Client: The target is Protein spaetzle from Drosophila melanogaster: VGGSDERFLCRSIRKLVYPKKGLRADDTWQLIVNNDEYKQAIQIEECEGADQPCDFAANFPQSYNPICKQHYTQQTLASIKSDGELDVVQNSFKIPSCCKCALKTGLEHHHHHH

The starting minibinder is: GSEDDDYFGESEEAIDKAVDAYLKAFFALRKMKASGGGISKEEFERAKEALRKGMKLFQKLMKKAAQ

In silico complex, binder last:
């Protein structure tokens, strides 16, 4: 149940997480420092239905294709260097940041199956 | 894909447990090194090699999970 007069076309969940692993921009996984003695909290926002039609998709003109898309941001976190040394280093990780309803304009010239 | 994935949650419980074990071992060993602890040079090097192998396995498992 919403608590405001506005309604977003894509449903999402915001949560505070303490990740122990994460994906870097080059698509490599690395371990993130999070334990009882050192905590790195980050706030994330994930689509509930990524790549699914936006709310009210049927009310859009037929030439549109409104799809919920997960967006990401970069965030620097203390992580573990993978070279076998006992070093903690800073790395930039790809973090879910928001969920947006996107209109795929390139699909206007192709047949639509949905 | 696993139906209970989230971005950080994970498709496999075994991967999560391995990550937890790795982080615990990593910081335990780092703490011993910093304190000048009572670990022999041979034991320290064996522990570092075990961590290195664990990291390689982690990377392999994450690649497979992404397929």
């Amino acid at each position: 149940v919403g608590g405001s007069d506005e309604r977003f076309l894509c449903r999402s969940i915001r949560k505070l997480v303490y990740p122990k692993k994460g994906l870097r921009a080059d698509d490599t996984w690395q371990l993130i420092v999070n334990n009882d003695e050192y905590k790195q909290a980050i706030q994330i926002e994930e689509c509930e239905g990524a790549d699914q039609p936006c709310d009210f998709a049927a009310n859009f003109p037929q030439s549109y294709n409104p799809i919920c898309k997960q967006h990401y941001t970069q965030q620097t976190l203390a992580s573990i260097k993978s070279d076998g040394e006992l070093d903690v280093v800073q790395n930039s990780f790809k973090i879910p940041s928001c969920c947006k309803c996107a209109l795929k304009t390139g699909l206007e010239h192709h047949h639509h199956h949905h | 894909g696993s139906e209970d994935d989230d971005y950080f949650g994970e498709s496999e419980e075994a991967i999560d447990k391995a990550v937890d074990a790795y982080l615990k071992a990593f910081f335990a060993l780092r703490k011993m090194k910093a304190s000048g602890g009572g670990i022999s040079k041979e034991e320290f090097e064996r522990a570092k090699e075990a961590l290195r192998k664990g990291m390689k396995l982690f990377q392999k498992l994450m690649k497979k999970a992404a397929q």

Consultant: All structures and effects discussed here are computed predictions, judged at the binding interface, rather than measurements.

Client: What does F8V/D20S do? Binder F8, in the N-terminal loop, rests against target V17, P19, G22, I42, I44, I95 and P96, with a backbone hydrogen bond to K21. D20, in helix 1, forms a salt bridge with target K20.

Consultant: Predicted binding is weaker, so the start remains the working design. Neither new residue keeps a steady contact, and the pose shifts. Valine is probably too short for that hydrophobic patch, but the lost salt bridge could also matter.

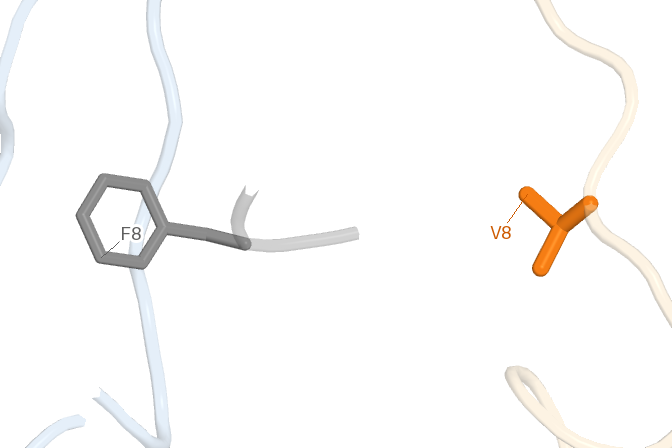
F8->V, with the old binder overlaid on the new pose; old side chains are gray, new ones orange and target residues blue, though none is near enough to appear here. Throughout, dashed lines are the polar contacts of just the one model drawn; only those that persist from model to model count as bonds in the text.

Client: And K48->L? This helix 2 lysine pairs with target E85.

Consultant: Predicted binding is unchanged, and the mutation is not kept. Leucine touches target L86 instead, so a hydrophobic contact may make up for the salt bridge.

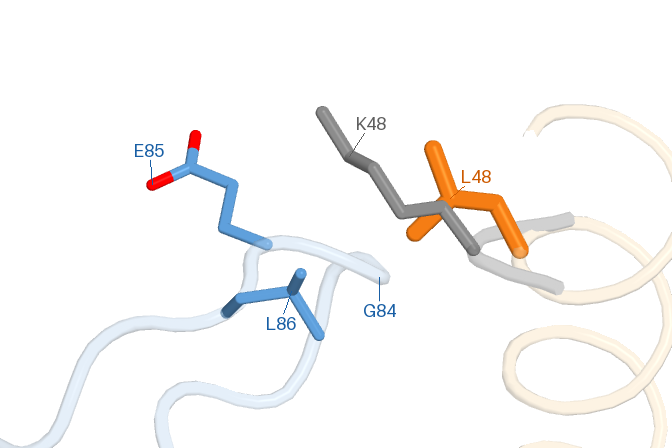
K48->L beside target G84, E85 and L86.

Client: F58, also in helix 2, lies against target K21, W29, Q30 and L31. What about F58->W?

Consultant: It is predicted to bind much worse and is dropped. Tryptophan reaches the same residues, but binder F8 loses its hydrogen bond to target K21, and binder L23 leaves target K20. The larger ring may push neighbouring parts of the interface out of place.

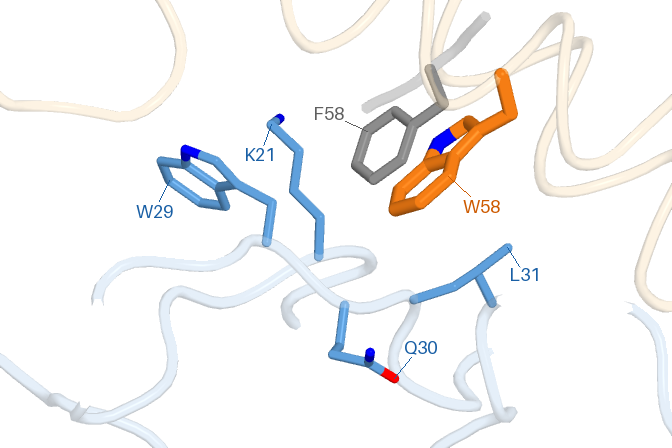
F58->W among target K21, W29, Q30 and L31.

Client: How does Y7->F fare? This loop tyrosine contacts target Y72, K94 and P96, and makes hydrogen bonds with E46 and the K94 backbone.

Consultant: It scores about level with the working design, which stays. Phenylalanine makes no steady contact, suggesting that the tyrosine's many interactions add little overall.

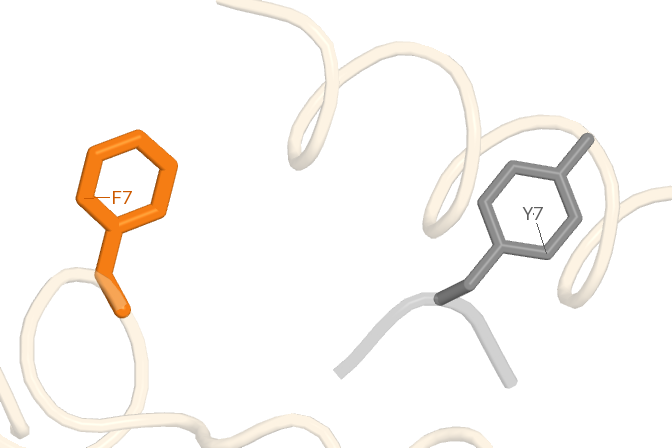
Y7->F, with the old binder overlaid on the new pose and no target residue in range.

Client: What about F26->M/F27->V in helix 1? F26 covers target I80, L86 and V88, while F27 meets V33 and V88.

Consultant: Predicted binding is far weaker, and we keep neither. The binder cannot be placed reliably, so its new contacts are unknown. This hydrophobic surface may need broad rings, though the two mutations cannot be judged separately.

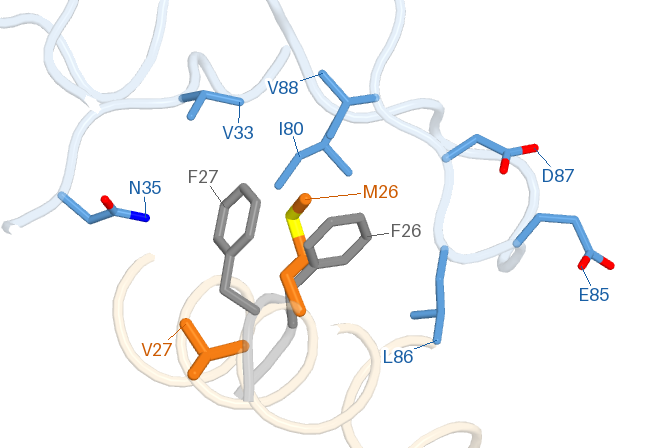
F26->M/F27->V overlaid on the earlier pose, near target V33, I80, L86 and V88.

Client: Suppose we make Y7->G, removing the tyrosine that lies on target Y72, K94 and P96?

Consultant: Predicted binding is improved, and this becomes the working design. Glycine has no steady target contact. A repulsion between binder D6 and target E46 disappears, but it also does with Y7->F, so the contacts don't explain the gain. Perhaps the loop settles more easily without a bulky ring.

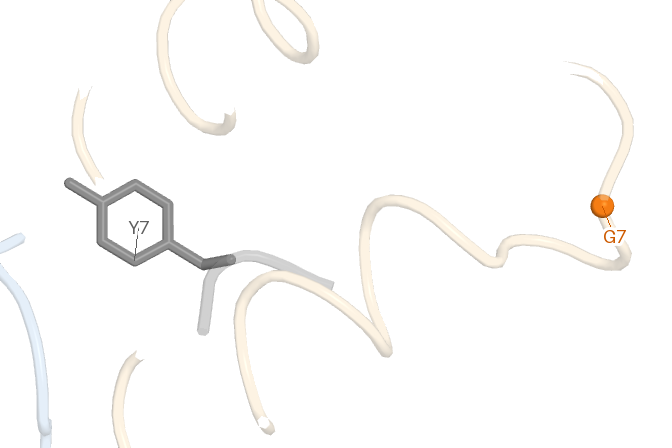
Y7->G, with the old binder overlaid on the new pose and no target residue nearby.

Client: L23, in helix 1, touches only target K20. What does L23->F do?

Consultant: It is predicted to weaken binding and is set aside. The ring reaches target K20, L31, I32, V33 and I80, yet the wider contact brings no benefit. It may fit awkwardly in this setting.

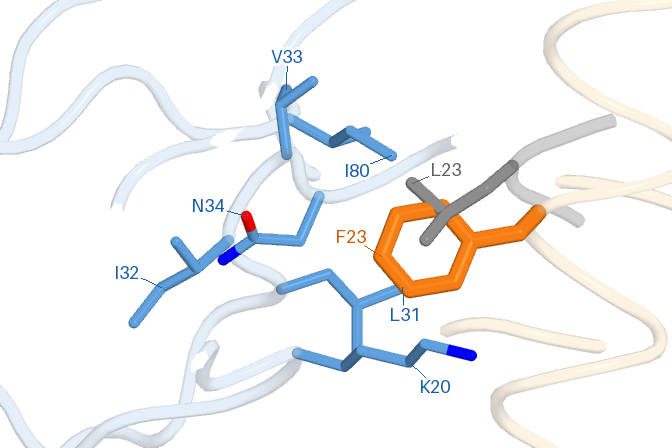
L23->F near target K20, L31, I32, V33 and I80.

Client: And E12->N/L23->F? Loop residue E12 has no steady target contact, and L23 again starts against target K20.

Consultant: Predicted binding is stronger, so both enter the working design. N12 stays off the target, while F23 meets K20, L31, I32 and I80. Binder F8 regains target V17 and P19 and bonds backbone to backbone with K21, although binder D20 loses its salt bridge. Since L23->F alone scores lower, N12 may let the loop and ring settle together. We have no prediction for E12->N alone.

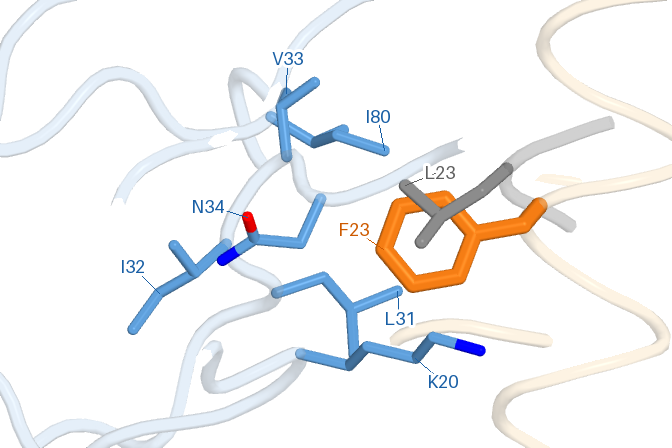
L23->F within the double mutant, near target K20, L31, I32 and I80.

Client: What happens with Y22->L/F44->I? Y22 in helix 1 rests on target L31 and I80, and F44 in helix 2 on L86.

Consultant: That design scores below the working design and is discarded. L22 keeps only L31, I44 loses steady contact, and binder F8 loses its backbone bonding to target K21. The smaller side chains probably leave hydrophobic surface uncovered, though either could be responsible.

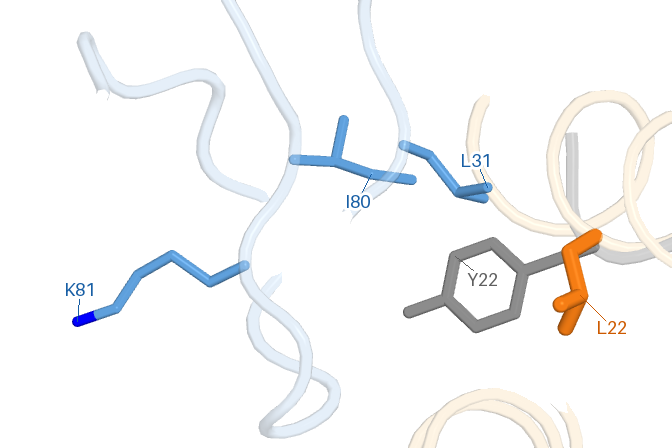
Y22->L beside target L31, I80 and K81.

Client: A66, at the end of helix 2, makes no steady contact. What about A66->N?

Consultant: It is predicted to bind better and joins the working design. Asparagine lies against target W29, so the longer side chain plausibly extends the helix's coverage of that ring.

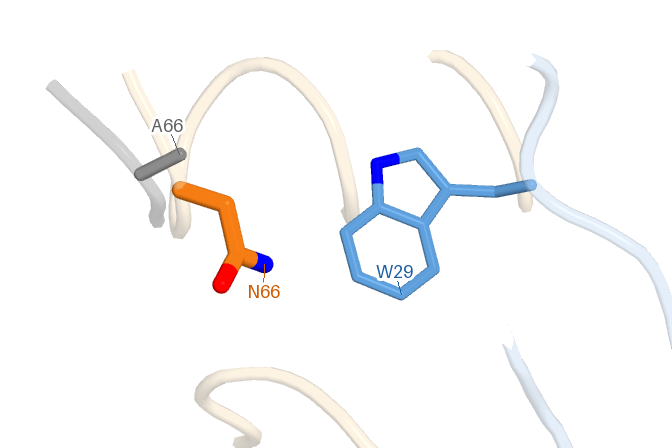
A66->N next to target W29.

Client: How about R52->N/F58->W in helix 2? R52 contacts target D83 and G84, with a hydrogen bond to the D83 backbone and a salt bridge to E85. F58 still sits on K21, W29, Q30 and L31.

Consultant: Predicted binding is greatly reduced, so the working design stands. N52 retains only G84. W58 keeps the same neighbours, but binder F8 again loses its backbone bond to target K21. Tryptophan's bulk may be enough to explain this, given its earlier result, leaving the cost of losing arginine uncertain.

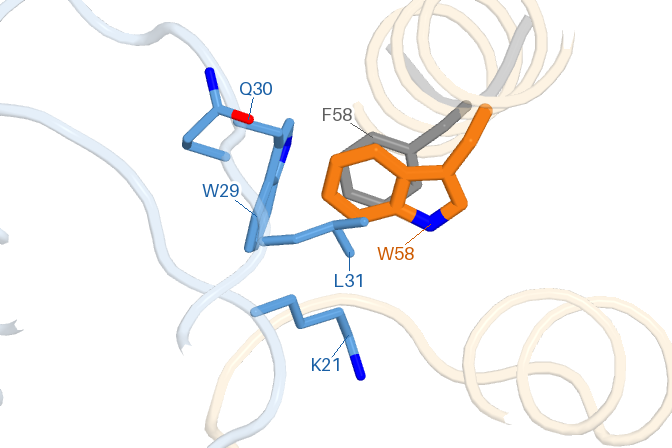
F58->W within the double mutant, among target K21, W29, Q30 and L31.

Client: What does D5->E do, at a loop position with no steady target contact?

Consultant: Predicted binding stays about the same, and D5 remains. Glutamate keeps the charge and finds no lasting partner either.

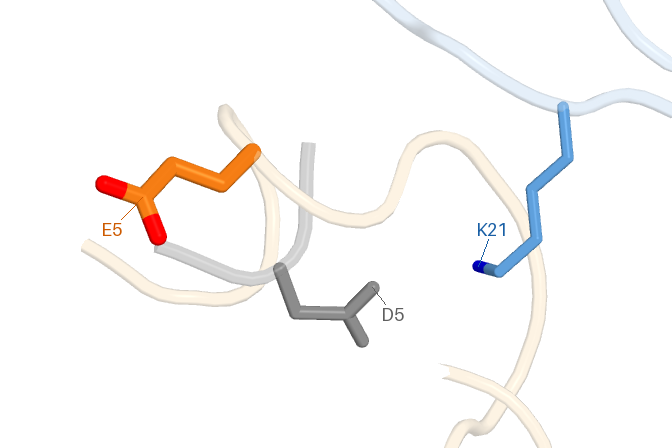
D5->E near target K21.

Client: Its neighbour D6 only grazes target K20 and K21. What about D6->K?

Consultant: It scores much the same and is not adopted. Lysine just brushes target E46, probably too loosely for the opposite charges to help.

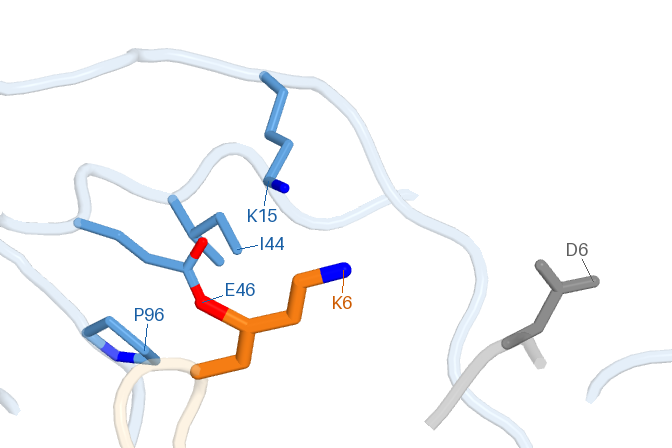
D6->K, with the old binder overlaid on the new pose, near target K15, I44, E46 and P96.

Client: And K24->D/M32->A? Neither helix 1 residue has a steady target contact.

Consultant: Predicted binding is essentially unchanged, so we leave both out. The replacements also stay clear of the target, which likely explains the tolerance.

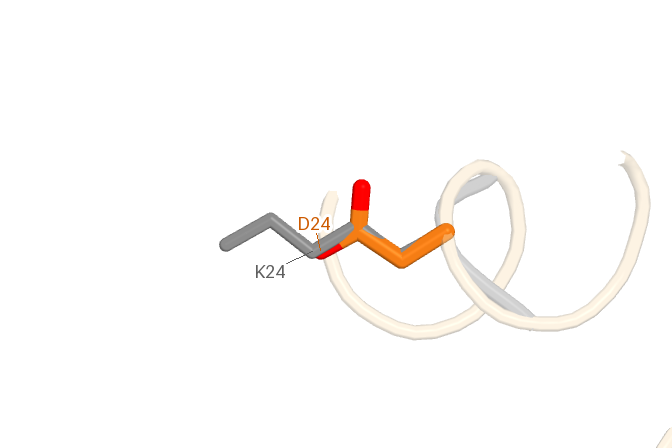
K24->D, with no target residue close enough to show.

Client: What about F23->V/F26->K? In helix 1, F23 meets target K20, L31, I32 and I80, and F26 covers I80, L86 and V88.

Consultant: This design is predicted to bind far worse and is rejected. The pose shifts, with V23 touching target V33 and Y38, and K26 forming a salt bridge with D87. That charge pair apparently cannot replace the hydrophobic packing of the two rings, whose separate contributions remain unclear.

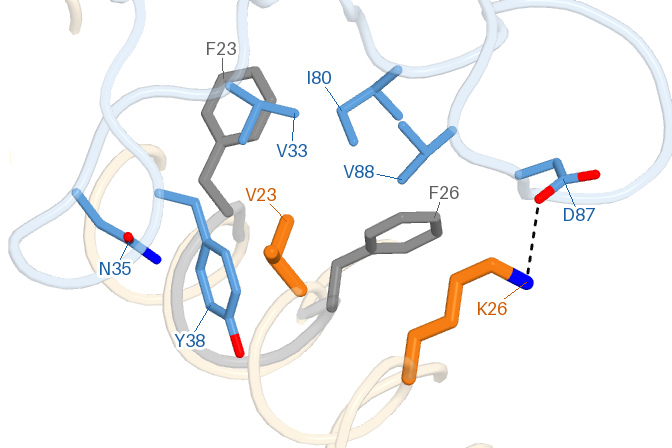
F23->V/F26->K, with the old binder overlaid on the new pose, near target V33, Y38, I80, D87 and V88.

Client: How does K41->P fare? This helix 2 lysine has no steady target contact.

Consultant: Predicted binding is unaffected, and K41 stays. Proline makes no steady contact either, and is probably tolerated because it sits near the start of the helix.

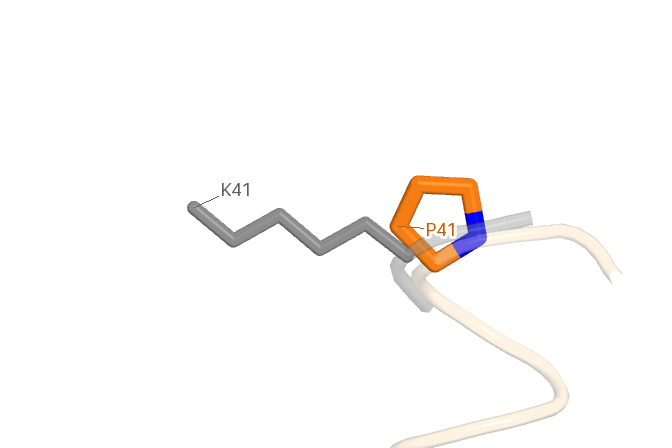
K41->P, with no target residue in range.

Client: Which design is best overall?

Consultant: The one carrying Y7->G/E12->N/L23->F/A66->N. It has a confidently modelled interface and is predicted to bind far better than the start: GSEDDDGFGESNEAIDKAVDAYFKAFFALRKMKASGGGISKEEFERAKEALRKGMKLFQKLMKKANQ

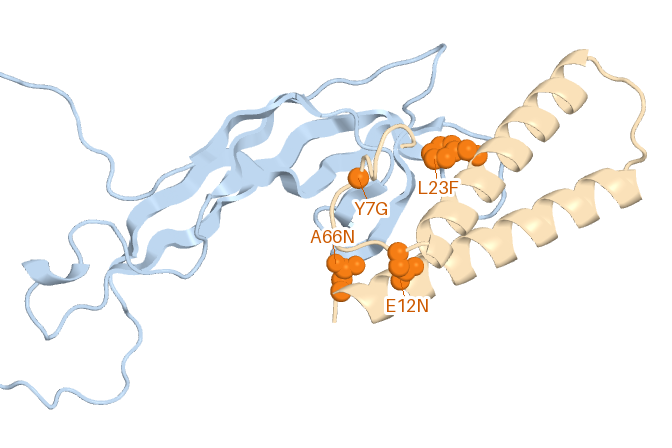
The final complex, with the target pale blue, the binder pale orange and the mutated side chains as orange spheres.

Client: So what does this target want from a binder?

Consultant: The predictions favor aromatic coverage of its hydrophobic surfaces. Binder F8 fills the patch around target V17, I42, I44, I95 and P96 and bonds to the K21 backbone. Binder Y22, F23, F26 and F44 spread across target L31, I80, L86 and V88, though F23 is favored only alongside N12. Binder F58, M62 and N66 line target W29, with phenylalanine preferred to tryptophan at 58.

Polar contacts border this core: binder R30 and Q59 bond to the backbones of target L86 and W29, and R52 pairs with target E85. Their individual worth is untested, while binder position 48 accepts lysine or leucine. In the binder's loop, glycine is favored over a ring at 7.

Avoid enlarging F58, and be wary of shrinking the interface aromatics or putting a charge in their place, although that evidence comes from paired mutations. Swapping charges at positions that scarcely reach the target brings no predicted gain.